The target was the flagellar motor switch protein FliN from Vulcanimicrobiota bacterium, possibly a single domain of it.

Target sequence: MISDARTFGGSENVGLLMHVPLHLTVELGSCEMSIAEILKLGTGSIVELERAASHPVDLLANSKPIARGEIVAIEEKFGLRITELLV

Starting binder sequence: MPPIVRMTVKLTVPPFDPDAPVNPARLELTLTTEDGARTEQRYEADVAVDRRGRPVVARIAGGDITLERAPDGRIRIIFN

Predicted starting complex, target first:
Amino acid sequence: MISDARTFGGSENVGLLMHVPLHLTVELGSCEMSIAEILKLGTGSIVELERAASHPVDLLANSKPIARGEIVAIEEKFGLRITELLV
Amino acid sequence: MPPIVRMTVKLTVPPFDPDAPVNPARLELTLTTEDGARTEQRYEADVAVDRRGRPVVARIAGGDITLERAPDGRIRIIFN
Repeated sequence: MISDARTFGGSENVGLLMHVPLHLTVELGSCEMSIAEILKLGTGSIVELERAASHPVDLLANSKPIARGEIVAIEEKFGLRITELLV
Repeated sequence: MPPIVRMTVKLTVPPFDPDAPVNPARLELTLTTEDGARTEQRYEADVAVDRRGRPVVARIAGGDITLERAPDGRIRIIFN
């Protein structure tokens, strides 16, 4: 028997989630900064986030975790490959 | 040593309309100090969606951002 989490694939994963009339939230990553660095953020600033692409990120619907996934490149853009359903 | 803050970045996208050239979104930065105090900073953003449904631009109040993927897989935020 094939696990639904493992066959939940392809670009259709995003399409399936977008059939739900819910707000989707993805944590892109985090980093540590000094307050001085934060106050200097503006045009031309670059902030690099820690480890977002190599760890599962939570996909939230209306603030509730519903899945975990990996941030992947899809045609030079960002996408989410679902690896685990939490609901 | 100067105070250090952890910034966590989230992108919230409502159910988007693939036929619309721009959909609203929100970028949320949560700042947590070493002692656990938390402050949230929110930016209203627009996410442009190409004809294949791929987000291409987000706009932060007072400026746009660009998201890039570094070769090692980490995400960069570029404030334009």

Every structure and outcome described here was computed, and none was measured in an assay.

## Round 1: R26K

The R26K variant was predicted to bind about as well as the parent sequence, at this point the starting design. Neither arginine nor lysine made steady contact with the target from this site on the binder's second strand. Exchanging one positive side chain for another away from the interface apparently mattered little, and the mutation was not kept.

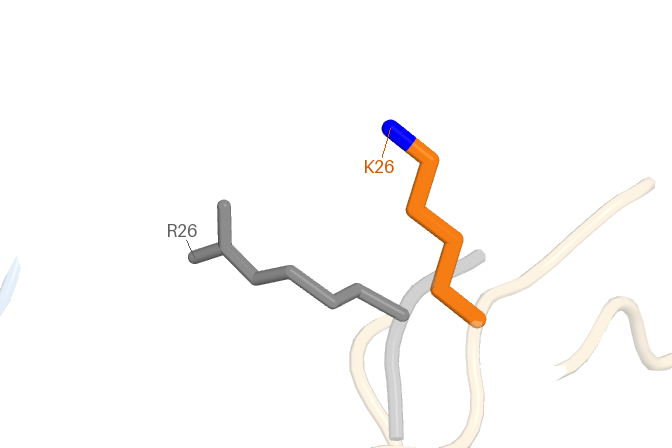
R26K, with the old side chain in gray and the new in orange; target residues, blue in the close-ups, are too distant to appear here. Throughout, dashed lines are the polar contacts of just the one model drawn; the text goes by what most predictions agree on, which may be fewer bonds.

## Round 2: I77P

With I77P, predicted binding suffered. Binder I77, in the sixth strand, had formed a backbone hydrogen bond with target V47 and packed against target L49. The variant could not be placed on the target with confidence, so its contacts are unknown. Proline lacks a backbone NH and fits poorly into a β-strand, which probably disturbed the pairing. I77 stayed.

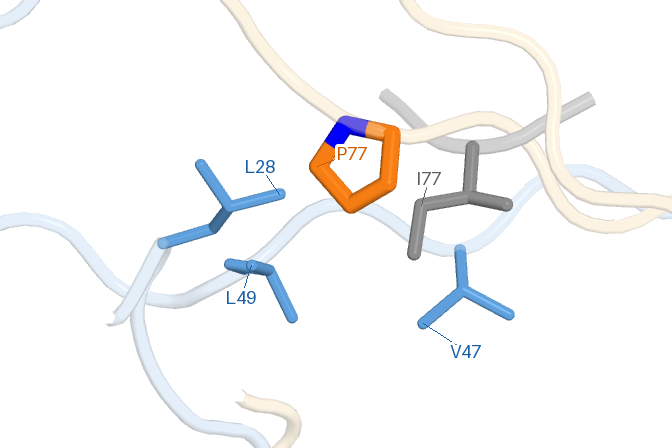
I77P with target L28, V47 and L49.

## Round 3: T12Q

T12Q was a probable wash in the model. Binder T12, in the first strand, had rested against target H23 and hydrogen-bonded to target T25, whereas glutamine only grazed target H23, L24 and T25. Those threonine contacts therefore seemed to contribute little. The parent sequence was retained.

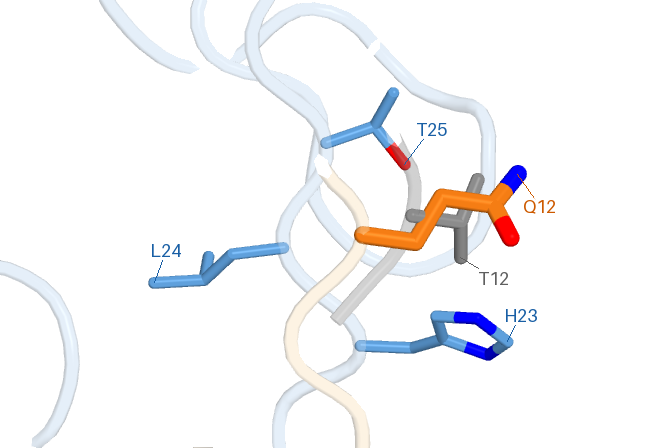
T12Q with target H23, L24 and T25.

## Round 4: N80A

Grafting N80A onto the parent sequence left its predicted grip on the target unchanged. The binder's C-terminal asparagine had only brushed target T43, and alanine made a hydrogen bond to it through the backbone. The asparagine side chain appeared dispensable, but removing it brought no benefit and the mutation was dropped.

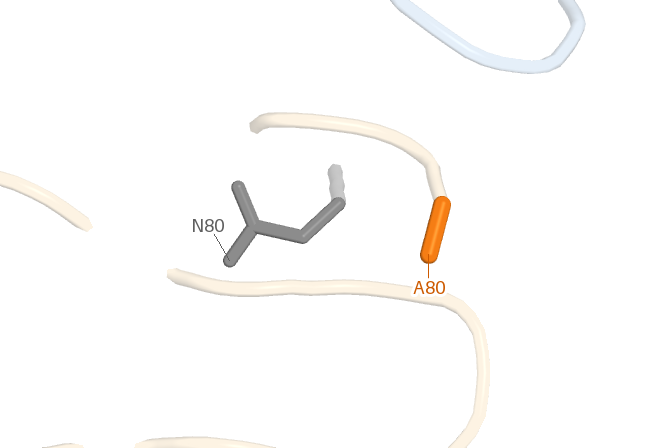
N80A, with no target residue near enough to be drawn.

## Round 5: P55L

The P55L variant was predicted to bind far more strongly than the parent sequence. Proline, in the binder's fourth strand, had lain at the fringe of target K77 and F78. Leucine instead formed a backbone hydrogen bond with target L80. Its neighbors engaged too, with binder R54 packing against target I74 and R81, and binder V56 against target I74.

Replacing proline restores a backbone NH and favors an extended chain, which probably helped this strand pair with the target. Leucine also offered a hydrophobic side chain to a hydrophobic neighborhood. P55L joined the parent sequence.

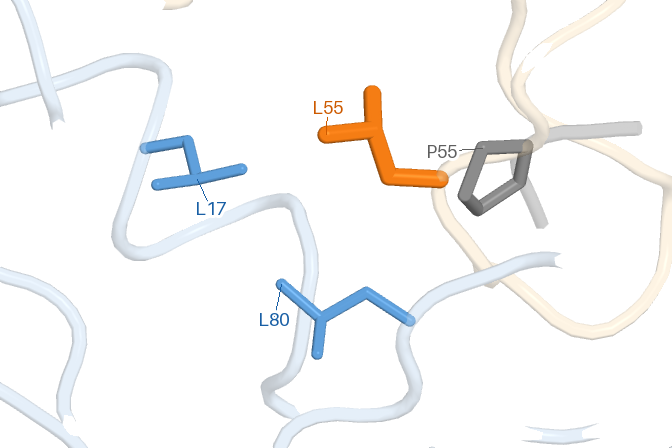
P55L with target L17 and L80, the old binder laid onto the new pose.

## Round 6: L55A

With L55A, modelled binding suffered badly. Alanine kept only a glancing contact with target L80, and the backbone hydrogen bond there disappeared, as did the one between binder V57 and target F78. Binder R54 also came away from target R81, and binder V56 from target I74.

Alanine has a backbone NH just as leucine does, so the absence of proline was not enough. Leucine's larger hydrophobic side chain was probably needed to hold the strand in place. L55 stayed.

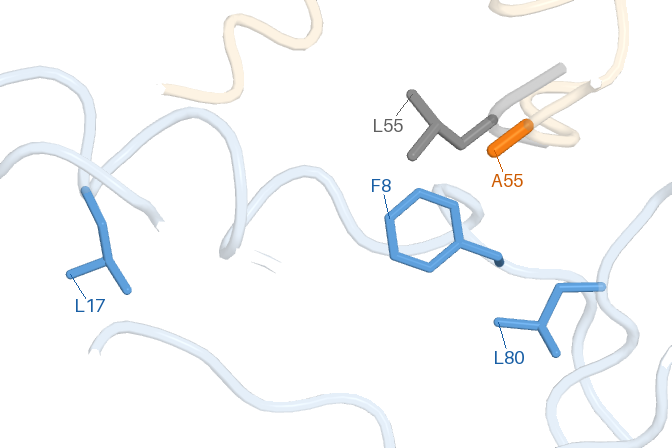
L55A with target F8, L17 and L80.

## Round 7: L11Q

L11Q was computed to be a severe impairment. Binder L11, in the first strand, had both paired its backbone with target V26 and packed against that residue. With glutamine, no reliable bound arrangement emerged. A polar amide probably suited this hydrophobic surface poorly, since burying it costs hydrogen bonds to water. The mutation was discarded.

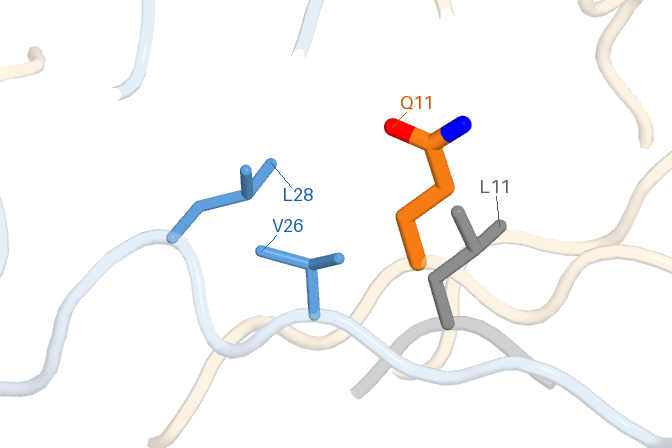
L11Q with target V26 and L28.

## Round 8: L11R

Grafting L11R onto the parent sequence greatly loosened its predicted grip. Again the model could not settle on a complex, so nothing could be said of what replaced leucine's contacts with target V26. Arginine is long and charged, and a nonpolar site would do little to offset the cost of burying it. Leucine was retained.

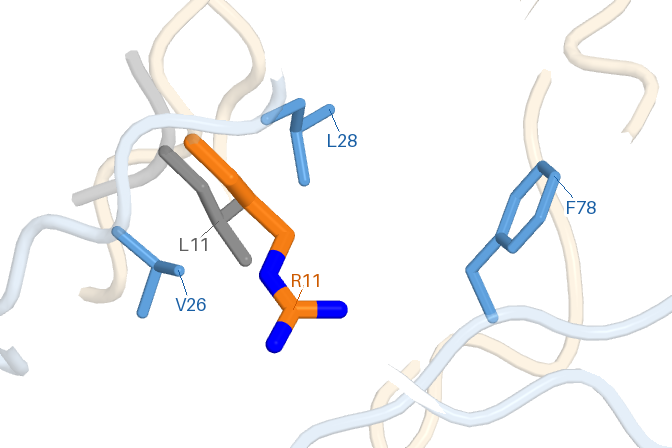
L11R with target V26, L28 and F78.

## Round 9: R76A

The R76A variant was predicted to bind more weakly than the parent sequence. Binder R76, in the sixth strand, had packed against target I46 and E48 and formed a salt bridge with E48. Alanine scarcely reached target I46, V47 or E48. Arginine probably suited the site by supplying both an aliphatic stem and a positive tip, though this mutation could not separate the two roles. R76 stayed.

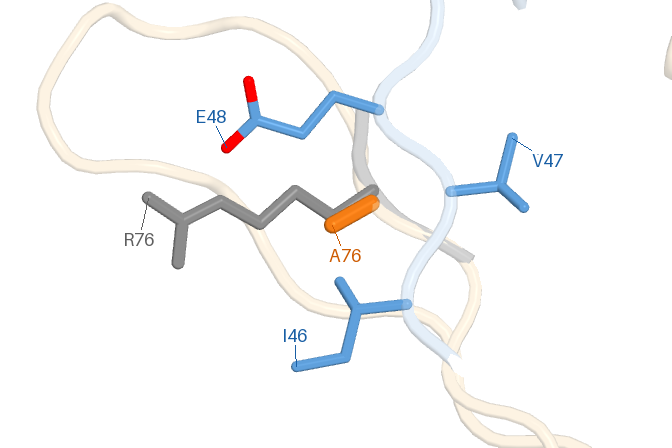
R76A with target I46, V47 and E48.

## Round 10: L11Y

With L11Y, predicted binding fell sharply. Tyrosine kept the backbone hydrogen bond and packing with target V26 and added packing against target L28. Elsewhere, contacts shifted: binder V56 lost target I74 and binder V57 lost its packing on target F78, while binder R54 gained target L80.

The local contacts alone did not explain the drop. The larger ring and its hydroxyl may have fitted poorly enough to unsettle the binder's fourth strand. Tyrosine was not adopted.

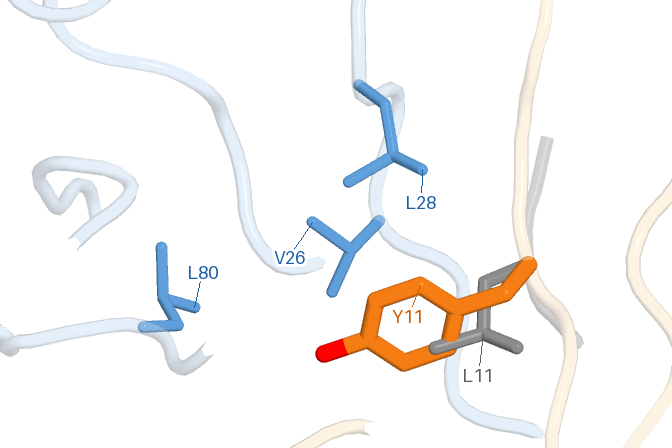
L11Y with target V26, L28 and L80.

## Round 11: G73Y+R74W

G73Y+R74W was a probable wash by prediction. Both sites lay in the binder's sixth strand, and position 73 had no steady target contact before or after. Binder R74 had packed against target E48 and formed a salt bridge with it. Tryptophan instead hydrogen-bonded to the backbone of target L28 and lay against target L49, E50, R51, H55 and I71. Binder D72 also ceased to sit near the like-charged target E48.

The new packing may have offset the lost salt bridge, but the mutations were not tested separately. Neither was carried forward.

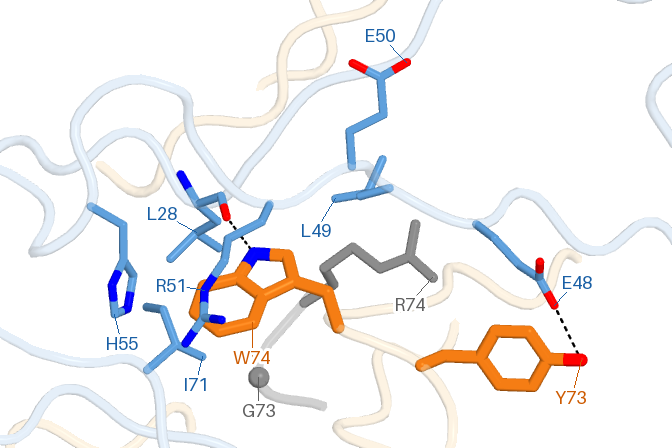
G73Y+R74W with target L28, E48, L49, E50, R51, H55 and I71.

## Round 12: I75Y

Grafting I75Y onto the parent sequence loosened its modelled grip a great deal. Binder I75, in the sixth strand, had nestled among target L49, I71 and F78. Tyrosine preserved the backbone hydrogen bond with target L49 but traded that packing for contact with target L28. Binder L55 also lost its hydrogen bond with target L80, and binder R54 left target I74 and R81.

The hydrophobic cluster seemed to suit a compact, branched side chain, with the ring disturbing the fourth strand as well. I75 stayed.

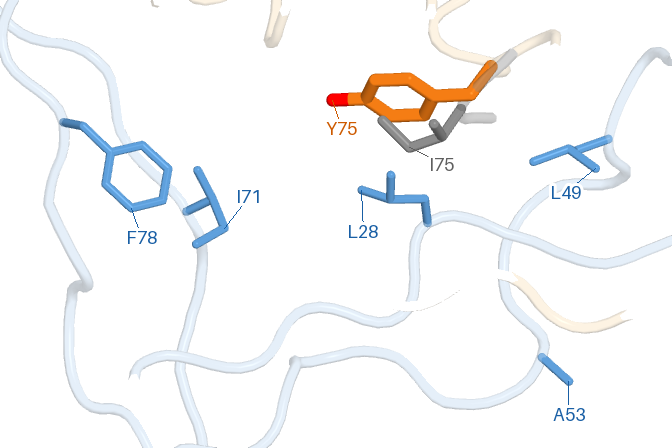
I75Y with target L28, L49, A53, I71 and F78.

## Round 13: N80E

The N80E variant was expected to bind more weakly than the parent sequence. In the current parent, the binder's terminal residue made a backbone hydrogen bond to target T43, and glutamate kept it, so the contacts did not account for the loss. Since alanine had been tolerated, the added negative charge was a possible cause. The mutation was dropped.

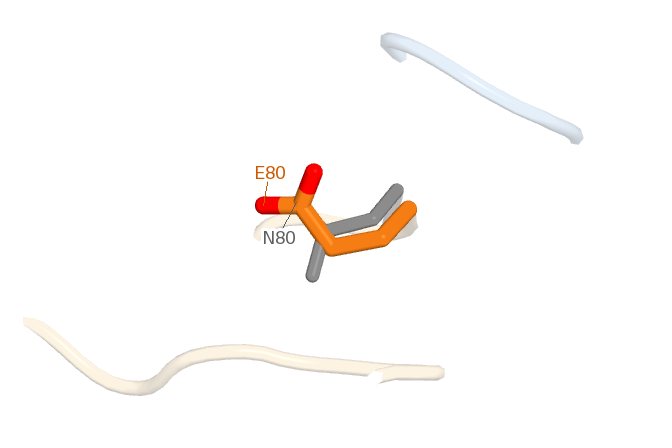
N80E, with no target residue close enough to be shown.

## Round 14: V49L+D50N

With V49L+D50N, computed binding suffered heavily. In the binder's third strand, V49 had packed against target V14, whereas leucine met target M18. Binder D50 had only skimmed target I74, and asparagine had no steady contact. These modest shifts did not readily explain so large a loss, and neither mutation could be blamed individually. Both were discarded.

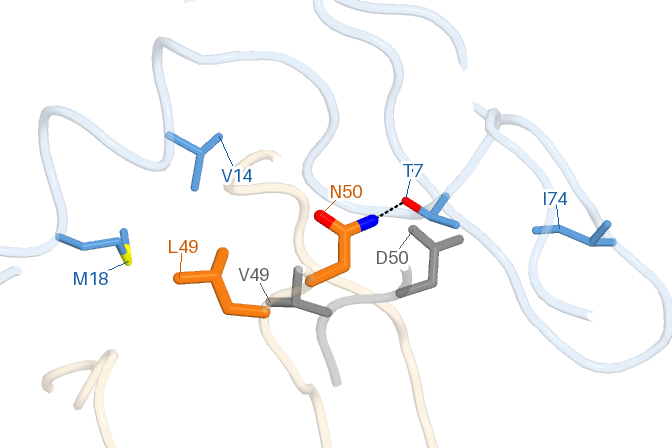
V49L+D50N with target T7, V14, M18 and I74.

## Round 15: P15D

P15D was a probable improvement in predicted binding. Proline, in the loop after the binder's first strand, had packed against target P21 and L22. Aspartate kept only the P21 contact, and binder P14 came away from target H23. Farther off, binder L55 gained packing against target L59 and L80, and binder I75 against target L28.

Aspartate formed no salt bridge, so the benefit may have been indirect, with a less constrained loop letting hydrophobic residues seat better. P15D joined P55L in the parent sequence.

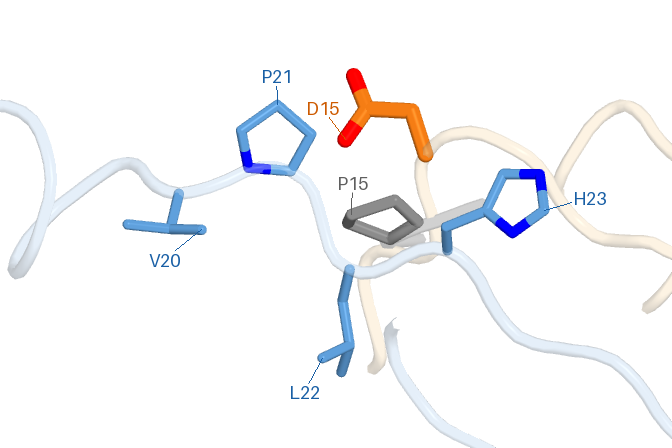
P15D with target V20, P21, L22 and H23.

## Round 16: P14E

Grafting P14E onto the parent sequence loosened its predicted grip. Binder P14, in the same loop, had been in only marginal contact with target P21, L22 and H23, while glutamate packed against H23. That added contact left the decline unexplained. This proline may have helped to shape the loop as it left the strand, and it was retained.

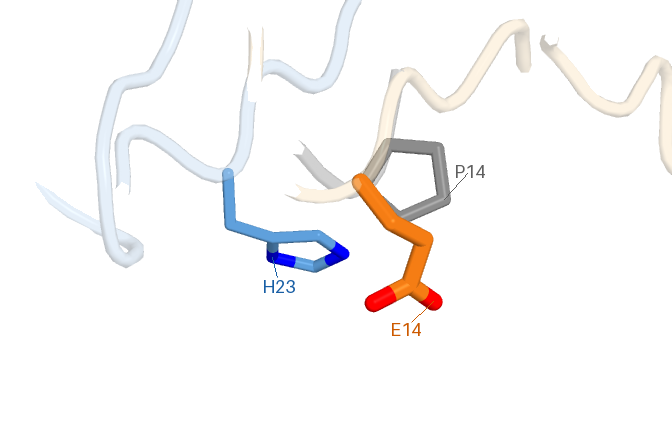
P14E with target H23.

## Round 17: R69A+A70R

The R69A+A70R variant was predicted to bind more strongly than the parent sequence. In the binder's fifth strand, R69 had hydrogen-bonded to the backbone of target I71 and packed against target I71, V72 and A73. Alanine kept only the A73 contact. Binder A70 had hardly reached target E48, but arginine formed a salt bridge with it. Meanwhile, binder R74 gave up its own salt bridge with E48, and binder D72 no longer sat close to that negative charge.

The pair may have arranged the charges around target E48 more favorably, although neither mutation could be credited alone. Both entered the parent sequence.

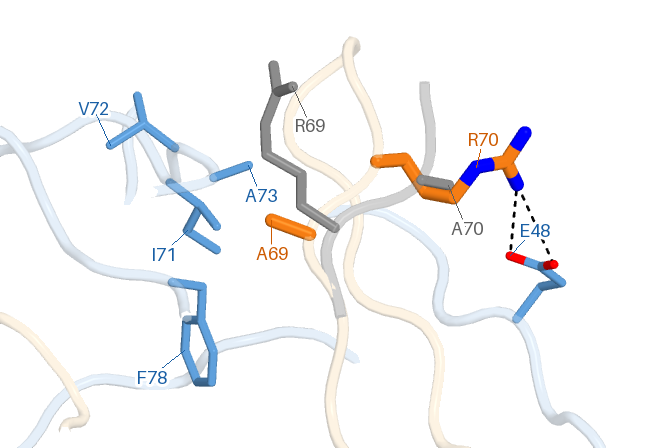
R69A+A70R with target E48, I71, V72, A73 and F78.

## Round 18: L11W+G53I

With L11W+G53I, predicted binding dropped steeply. Tryptophan preserved leucine's backbone hydrogen bond with target V26 and its packing on target V26 and L28, and also reached target F78. In the binder's fourth strand, G53 had made no steady contact, and isoleucine just grazed target R81.

That strand's pairing shifted. Binder L55 lost its backbone bond with target L80, while binder R54 gained one with target I82 and stopped packing on target I74 and R81. Crowding by tryptophan would fit the tyrosine result, but losing a flexible glycine could also have been responsible. Neither mutation was kept.

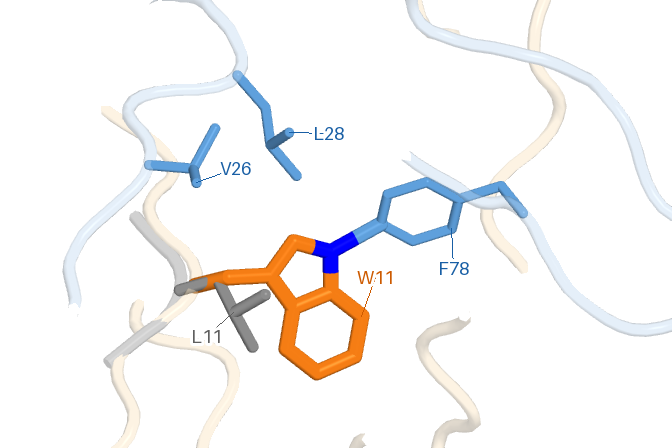
L11W with target V26, L28 and F78.

## Round 19: R54K

R54K was a probable impairment in the model. Binder R54, in the fourth strand, had packed against target I74 and R81. Lysine retained only R81, and binder V56 lost contact with target K77. Because the charge was unchanged, arginine's reach and broad, flat tip were probably what suited this surface. R54 stayed.

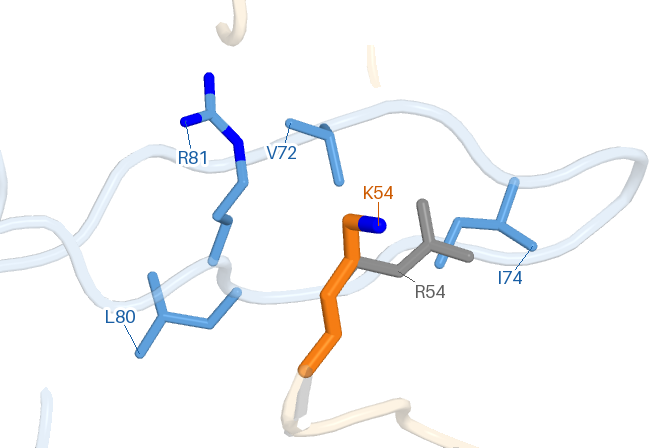
R54K with target V72, I74, L80 and R81.

## What the target wants

The best design carried P15D+P55L+R69A+A70R. It was predicted to bind far more strongly than the starting design, with a confidently modelled interface.

Final binder sequence: MPPIVRMTVKLTVPDFDPDAPVNPARLELTLTTEDGARTEQRYEADVAVDRRGRLVVARIAGGDITLEARPDGRIRIIFN

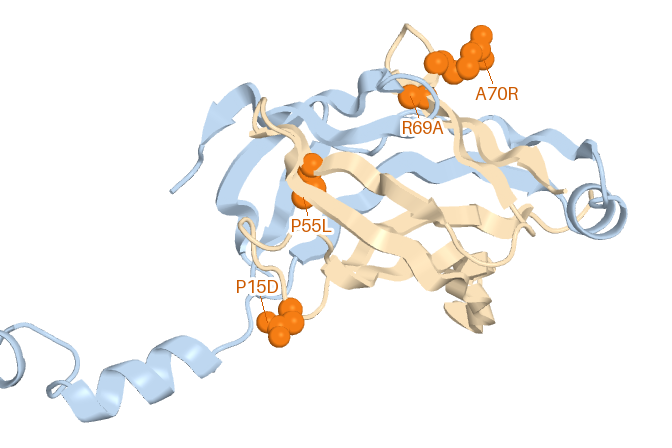
The whole final complex, with the target in pale blue, the binder in pale orange and the side chains that differ from the start as orange spheres.

The predictions favored a binder that paired its strands with the target's through backbone hydrogen bonds. The binder's first strand ran along target L24 to M33, its sixth along target G44 to L49, and its fourth along target F78 to L80.

Along these strands, they favored aliphatic side chains of the right size. Binder L11 suited target V26 and L28, binder L55 suited target L59 and L80, and binder I75 suited target L49, I71 and F78. Binder I77 also packed on target L49. Binder V5 against target I35 and I38, and binder F79 against target L41 and V47, extended the hydrophobic contact, though neither was varied.

Arginine was favored at binder position 76, facing target E48, and at 54, against target I74 and R81. A further salt bridge to E48 from binder R70 was favored in combination with A69. In the binder's loop near target P21, the model preferred aspartate at 15 but proline at 14.

The predictions argued against proline at binder positions 55 and 77, alanine at 55 and 76, polar, charged or aromatic replacements at 11, tyrosine at 75, glutamate at 80, and the V49L+D50N pair. Extra local contacts were no guarantee of a gain, especially when the fourth strand lost its hold on the target.